# Nanobody substitutions against a bacterial anti-sigma factor antagonist

Target, a bacterial anti-sigma factor antagonist: MAMRGSLVIGLNTDLDHHLADEIREVIDEVVEERGIRSIIFDFSKVTFMDSSGIGLIMGRYKKMHRTGRIAIVSPCRNVERILQISGLYKIVTVFGELGEAIESCEVHDDQICAGGGRNNAKY

Starting nanobody, numbered sequentially along the chain: QVQLQESGGGLVQAGGSLRLSCAASGNISDFLLMGWYRQAPGKEREFVAGIRRGITLYADSVKGRFTISRDNAKNTVYLQMNSLKPEDTAVYYCAATSYDLGQKYWGQGTQVTVSS

The two are predicted to dock like this:
């Protein structure tokens, strides 16, 4: 059976406590309702992320029971540093552009896309 | 009881554009999520796009071509659909998800047909 694909989440501001609180329930509702196996966060408008943002991403990874995939698209240098320091690179895959992230998790993949633990799947 | 009314559907050639509107009888800020689903013949209804303050959500198949927006003063949500493909042919439903988890209000649907 084909997976329902990926959920693309456009973040309209920095991923801090306020945004994380606003979006947690929304993300969970859509993911659970549709059996989404991959979440793609578009960070192109994000210049900063704090511990609340890290917690949001980690929590969604745990909620998908490690069979799902999390991609981060177009992180700026500040966010890349946060991903490194927090250890999130161990559970997310980073892409330069959205099309790359979508393509890596495309239809009929019976296996986990991009294998766990692989960072920087491509540019 | 919330009522949702879609408009803007129709027949369009591939590569064309349509704008769907969903007028709500209540305050759209009171919902967890406002959004759009679609159902093609013989397929399950699928999520297309959703909007709330601070984020937009899209199915990967429509990101970059479809844009969801809202006008709180008019209690209306819009779906701008560009670069339409025959695969986008479906009945499009407006949906409002309440905070009561799983409680959804649906519009009657509007047909979108994209000819090749």
């Amino acid at each position: 059976m084909a997976m329902r694909g990926s959920l693309v989440i456009g973040l309209n501001t920095d991923l801090d406590h306020h945004l994380a609180d606003e979006i947690r329930e929304v993300i969970d509702e859509v993911v659970e309702e549709r059996g989404i196996r991959s979440i793609i966060f578009d960070f192109s408008k994000v210049t900063f992320m704090d511990s609340s943002g890290i917690g949001l991403i980690m929590g969604r990874y745990k909620k998908m029971h490690r069979t799902g995939r999390i991609a981060i698209v177009s992180p700026c240098r500040n966010v890349e540093r946060i991903l490194q320091i927090s250890g999130l690179y161990k559970i997310v895959t980073v892409f330069g552009e959205l099309g790359e992230a979508i393509e890596s998790c495309e239809v009929h993949d019976d296996q986990i896309c991009a294998g766990g633990g692989r960072n920087n799947a491509k540019y | 009881q919330v009522q949702l009314q879609e408009s803007g559907g129709g027949l369009v050639q591939a590569g064309g554009s349509l704008r769907l509107s969903c007028a709500a009888s209540g305050n759209i800020s009171d919902f967890l999520l406002m959004g759009w689903y679609r159902q093609a013949p013989g397929k399950e209804r699928e999520f297309v796009a959703g909007i709330r303050r601070g984020i937009t959500l899209y199915a990967d198949s429509v990101k970059g071509r479809f844009t969801i927006s809202r006008d709180n003063a008019k209690n209306t949500v819009y779906l701008q659909m560009n670069s339409l493909k025959p695969e986008d042919t479906a009945v499009y439903y407006c949906a409002a998800t309440s905070y009561d988890l799983g409680q959804k209000y649906w519009g009657q649907g509007t047909q979108v047909t994209v000819s090749s």

Every structure and binding outcome here was predicted by computation, not measured.

Round 1. The binder received R to L at position 53 and T to G at position 56, and the result was a large loss in predicted binding against the parent, here the starting design. In CDR2, R53 had formed a salt bridge with target E22, and T56 a backbone hydrogen bond with target G10. The variant could not be placed reliably. Lost charge pairing and a floppier backbone were both plausible causes.

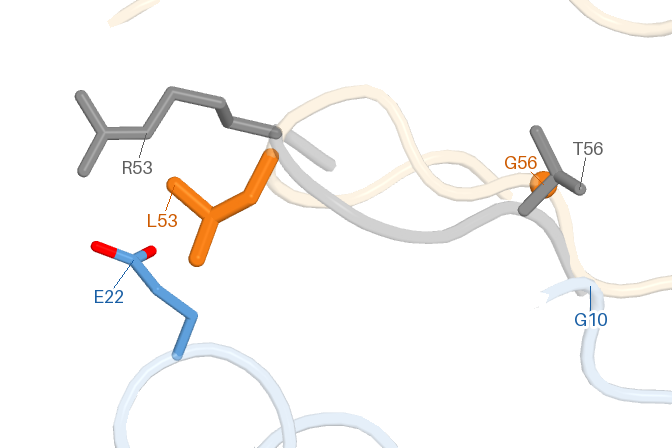
Binder R to L at position 53 and T to G at position 56, overlaid on the parent's pose, with old side chains gray, new ones orange, and target G10 and E22 blue. Throughout, dashed lines are the polar contacts of just the one model drawn; the text follows the consensus of the predictions, so the two can differ.

Round 2. L to N at position 32, R to Q at position 53 and I to H at position 55 were predicted to underperform the parent badly. Binder L32 had rested against target E25 and V26, and binder I55 against target I9, I23 and V26. No dependable complex emerged, perhaps because polar side chains suited this largely hydrophobic surface poorly.

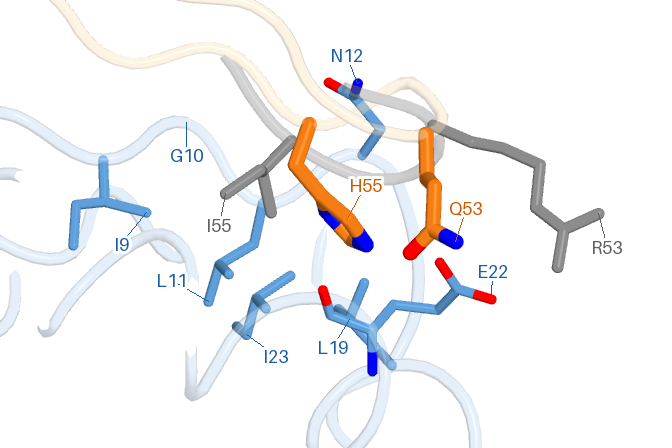
R to Q at position 53 and I to H at position 55, overlaid on the parent's pose beside target I9, E22 and I23.

Round 3. R to I at position 52, G to R at position 54 and L to V at position 101 appeared to impair modelled binding severely. Binder R52 had held target E22 through a salt bridge and a hydrogen bond to its backbone, neither of which an isoleucine side chain can make. Binder G54 had paired with the backbone of target N12, while L101 had no steady partner. The variant's placement was uncertain, and no single substitution could be blamed.

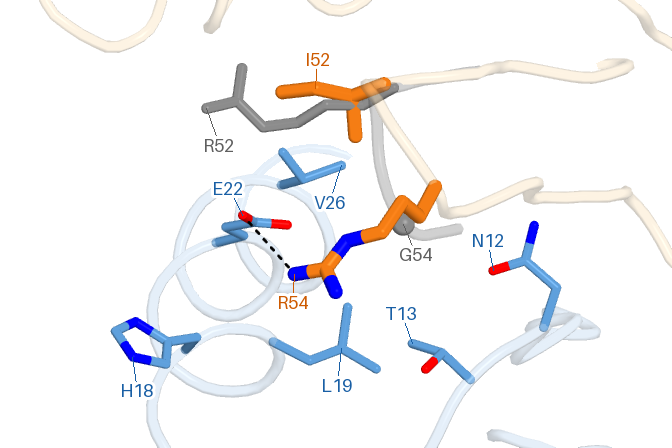
R to I at position 52 and G to R at position 54, with target N12, E22 and V26.

Round 4. With I to R at position 55, T to G at position 56 and A to Y at position 59, the computed interface was far worse than the parent's. No clear binding mode was found. Arginine brought charge to the hydrophobic site of binder I55, glycine may have loosened the pairing with target G10, and tyrosine added bulk where alanine had only grazed target S6.

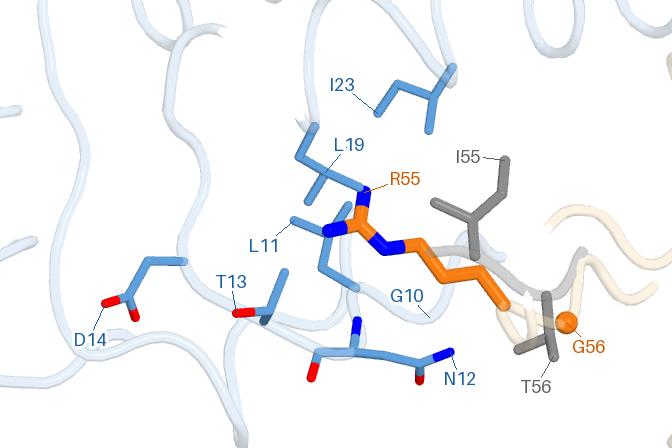
I to R at position 55 and T to G at position 56, overlaid on the parent's pose near target G10, L19 and I23.

Round 5. The binder with R to V at position 52 and L to I at position 57 was expected to bind far less avidly than the parent. Its position on the target was unresolved. Valine could not keep the salt bridge to target E22, and isoleucine reshaped a side chain that had nestled among target L7, I9, V26 and V30.

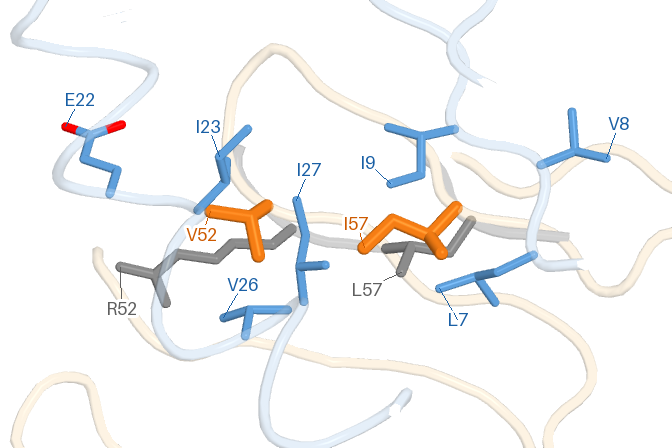
R to V at position 52 and L to I at position 57, with target L7, I9, E22 and V26.

Round 6. L to I at position 57, examined alone, gave predicted binding about level with the parent and was not kept. Binder I57 still met target L7, I9 and V26, though no longer V30. This tolerance pointed to the removal of binder R52 as the likelier problem in round 5.

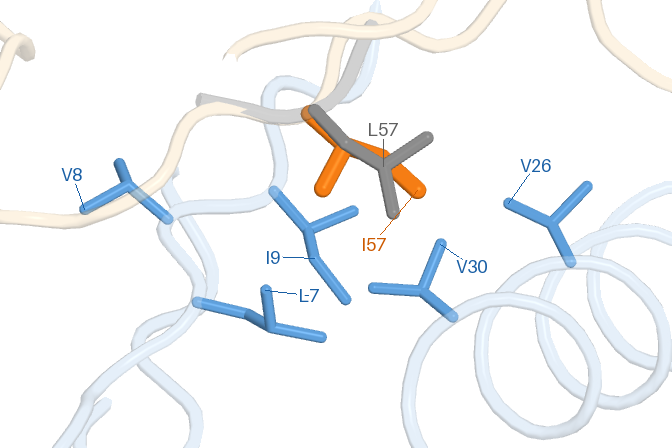
L to I at position 57, with target L7, I9, V26 and V30.

Round 7. G to I at position 54, T to D at position 56 and L to V at position 57 fell far behind the parent in the prediction. No trustworthy arrangement resulted. Branched isoleucine and aspartate, a poor strand former, may have disturbed the backbone bonds to target N12 and G10, while valine offered less reach toward target L7 and I9.

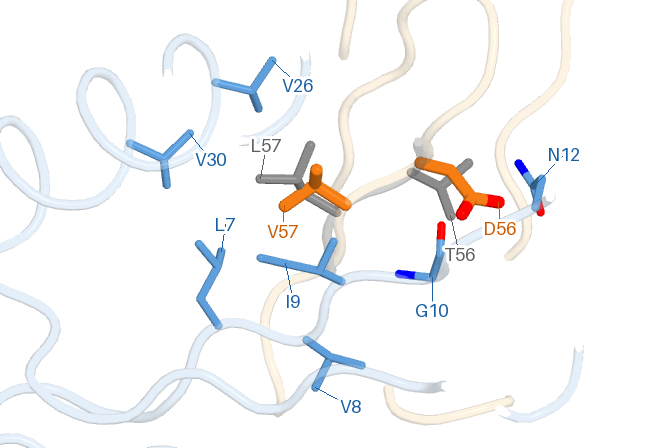
T to D at position 56 and L to V at position 57, with target L7, I9 and G10.

Round 8. I to L at position 55 and K to D at position 104 appeared to weaken predicted binding sharply. Binder K104 in CDR3 had formed salt bridges with target E29 and E33, so aspartate probably turned attraction into repulsion. Leucine might also have fitted differently from isoleucine, but the complex was too uncertain to tell.

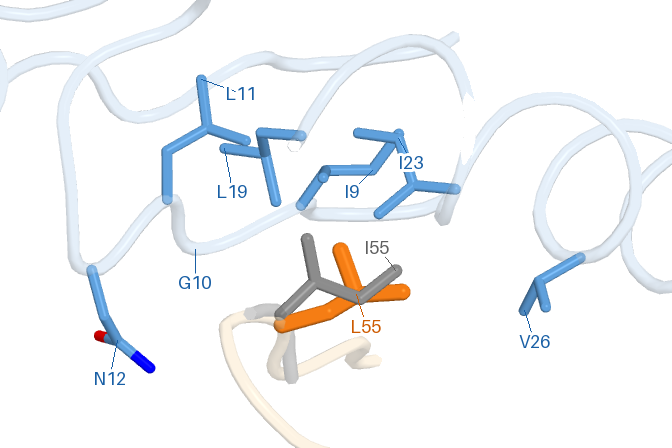
I to L at position 55, with target I9, I23 and V26.

Round 9. For G to D at position 54, the computed interface was better than the parent's, and the variant became the new parent. Binder D54 kept the backbone bond to target N12 and added packing against target T13, which plausibly explained the gain. Binder I55 also reached target L19 and E22, and binder T97 hydrogen-bonded to target E29, although binder R52 lost its bond to the backbone of target E22.

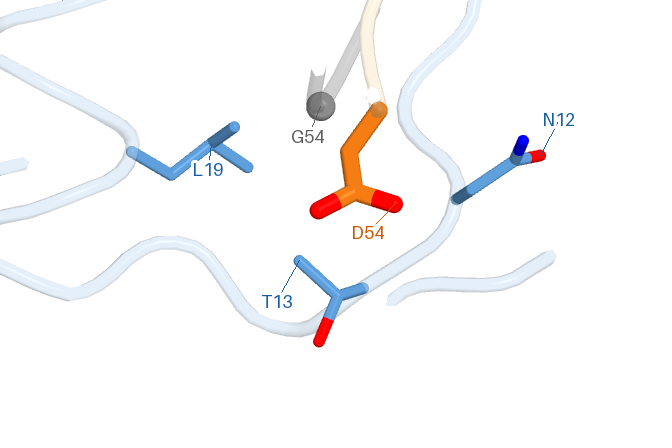
G to D at position 54, with target N12, T13 and L19.

Round 10. With D to N at position 54, I to V at position 55 and K to N at position 104, the binder was expected to hold the target far less tightly than the parent did. Binder N54 preserved the aspartate's contacts. The shorter V55, however, kept only target I23, and binder N104 engaged neither target E29 nor E33. The salt bridge from binder R52 also disappeared. Positions 55 and 104 were therefore the stronger suspects.

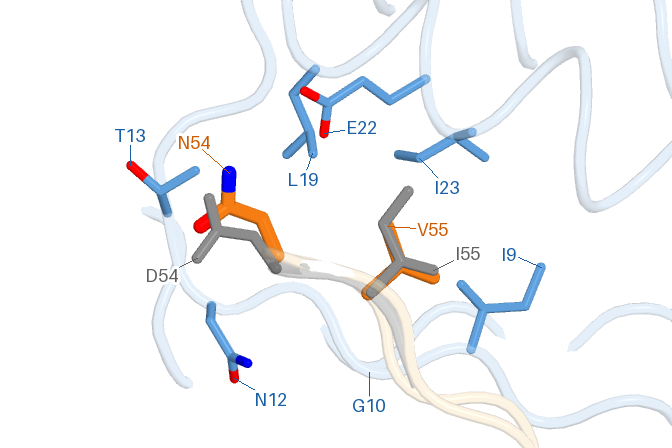
D to N at position 54 and I to V at position 55, with target N12, T13 and I23.

Round 11. S to N at position 29, R to P at position 53 and L to R at position 101 produced a gain in predicted binding, and all were carried forward. Binder P53 gave up the salt bridge to target E22 and merely brushed target N12. Positions 29 and 101 had no steady contact before or after. Packing shifted elsewhere, with binder L32 meeting target V26 and binder F47 meeting target R34. Proline may have stiffened CDR2, but the contacts did not clearly explain the gain.

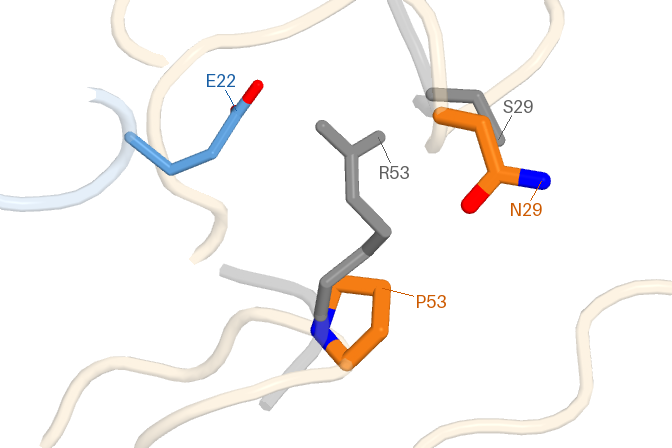
S to N at position 29 and R to P at position 53, with target E22.

Round 12. R to F at position 52, T to L at position 56 and K to R at position 104 were predicted to trail the parent by a wide margin. The variant found no reliable placement. Arginine conserved the charge at 104, and leucine could in principle still pair with the backbone of target G10, so losing the salt bridge to target E22 was the simplest, though unproven, explanation.

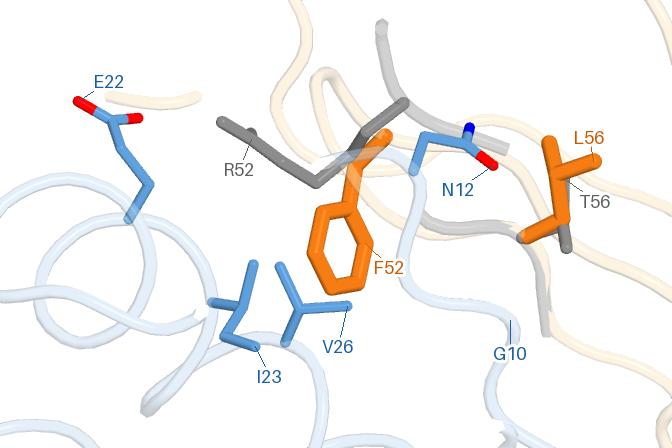
R to F at position 52 and T to L at position 56, overlaid on the parent's pose near target G10, E22 and V26.

Round 13. I to S at position 55 and Y to E at position 58 appeared to damage modelled binding heavily, leaving no credible complex. Small, polar serine probably could not replace isoleucine against target I9, L11 and I23. Binder Y58 had bonded to target V8 through its backbone, so the glutamate's part was harder to judge.

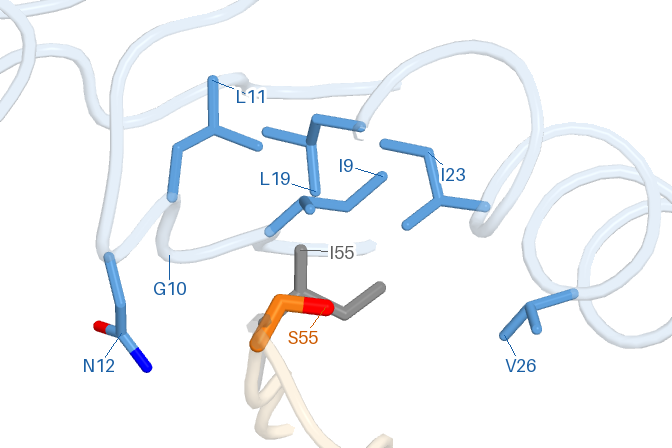
I to S at position 55, overlaid on the parent's pose beside target I9, L11 and I23.

Round 14. With D to G at position 54, S to T at position 98 and Y to P at position 99, the computed interface roughly equalled that of the parent, which was retained. Glycine kept the backbone bond to target N12. It lost packing on target L19 but removed a negative charge near target E22, and these effects may have cancelled. Neither new CDR3 residue made steady contact.

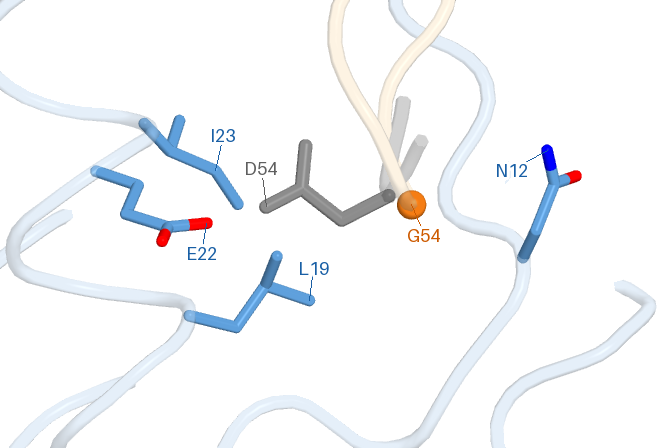
D to G at position 54, with target N12, L19 and E22.

Round 15. The binder with I to A at position 55 was expected to bind far more weakly than the parent. This substitution alone left it without a well-defined placement. Alanine is nonpolar but short, suggesting that the site formed by target I9, L11 and I23 needed bulk as well as hydrophobicity.

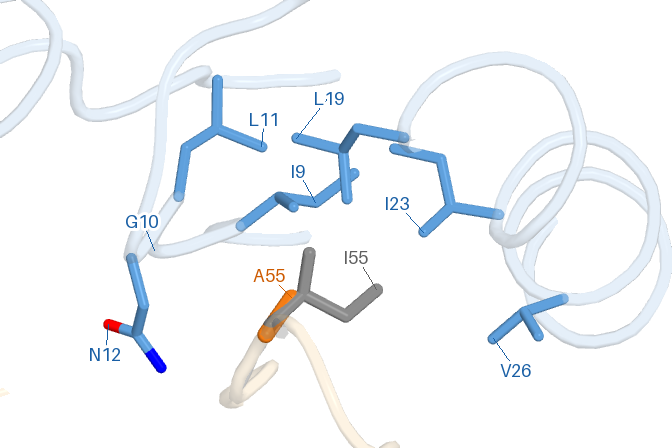
I to A at position 55, overlaid on the parent's pose beside target I9, L11 and I23.

Round 16. L to F at position 57 resulted in near parity with the parent in predicted binding and was not adopted. The ring lay against target L7, I9 and V26, as leucine had. This patch seemed to accept a larger hydrophobic side chain without rewarding it.

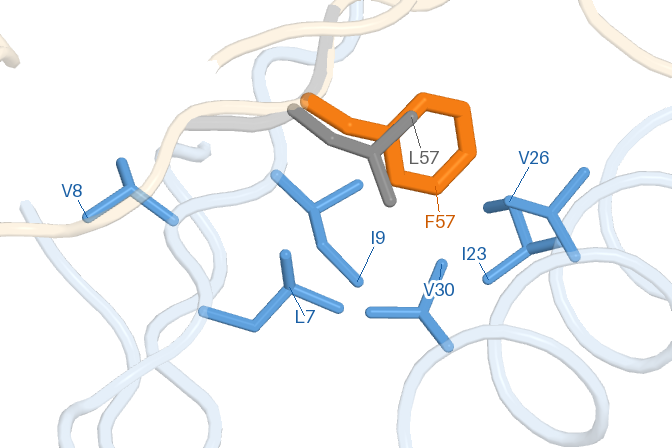
L to F at position 57, with target L7, I9 and V26.

Round 17. D to H at position 54 and Y to R at position 99 were predicted to outperform the parent, and both were kept. Binder H54 retained the backbone bond to target N12, added another hydrogen bond to it, and packed against target N12 and T13. The like-charge pairing with target E22 was gone. Binder R99 only skimmed target E25, so histidine seemed the larger contributor, although it was not tested alone.

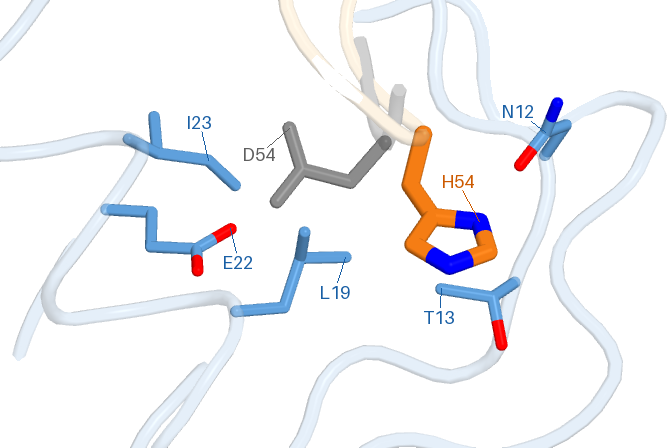
D to H at position 54, with target N12, T13 and E22.

The round 17 design was the best overall, with predicted binding far better than the start's. Its new residues were N29, P53, H54, R99 and R101.

Final sequence: QVQLQESGGGLVQAGGSLRLSCAASGNINDFLLMGWYRQAPGKEREFVAGIRPHITLYADSVKGRFTISRDNAKNTVYLQMNSLKPEDTAVYYCAATSRDRGQKYWGQGTQVTVSS

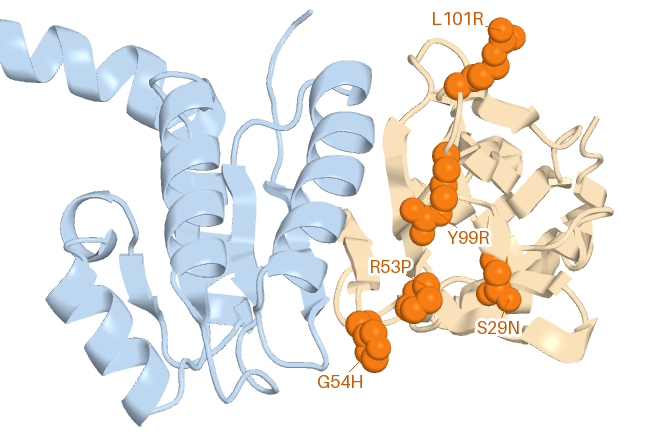
The whole final complex, with the target pale blue, the binder pale orange and side chains that differ from the start as orange spheres.

The predictions favored a binder that ran along the target's strand and adjoining loop, with backbone bonds from binder positions 54, 56, 58 and 60 to target N12, G10, V8 and S6. Hydrophobic side chains covered the surface between that strand and the helix. Position 55 did best with isoleucine, while position 57 accepted leucine, isoleucine or phenylalanine. Binder R52 and K104 supplied positive charge for target E22 and E29. Histidine appeared to suit position 54, and the salt bridge from position 53 was dispensable. Binder L32, L33, Y37, F47, K63 and T97 completed the interface, but none was varied alone.

The predictions argued most directly against shrinking binder I55. Polar residues at 55, removal of the positive charge at 52 or 104, and replacement of binder T56 also accompanied large predicted losses, though always alongside other substitutions.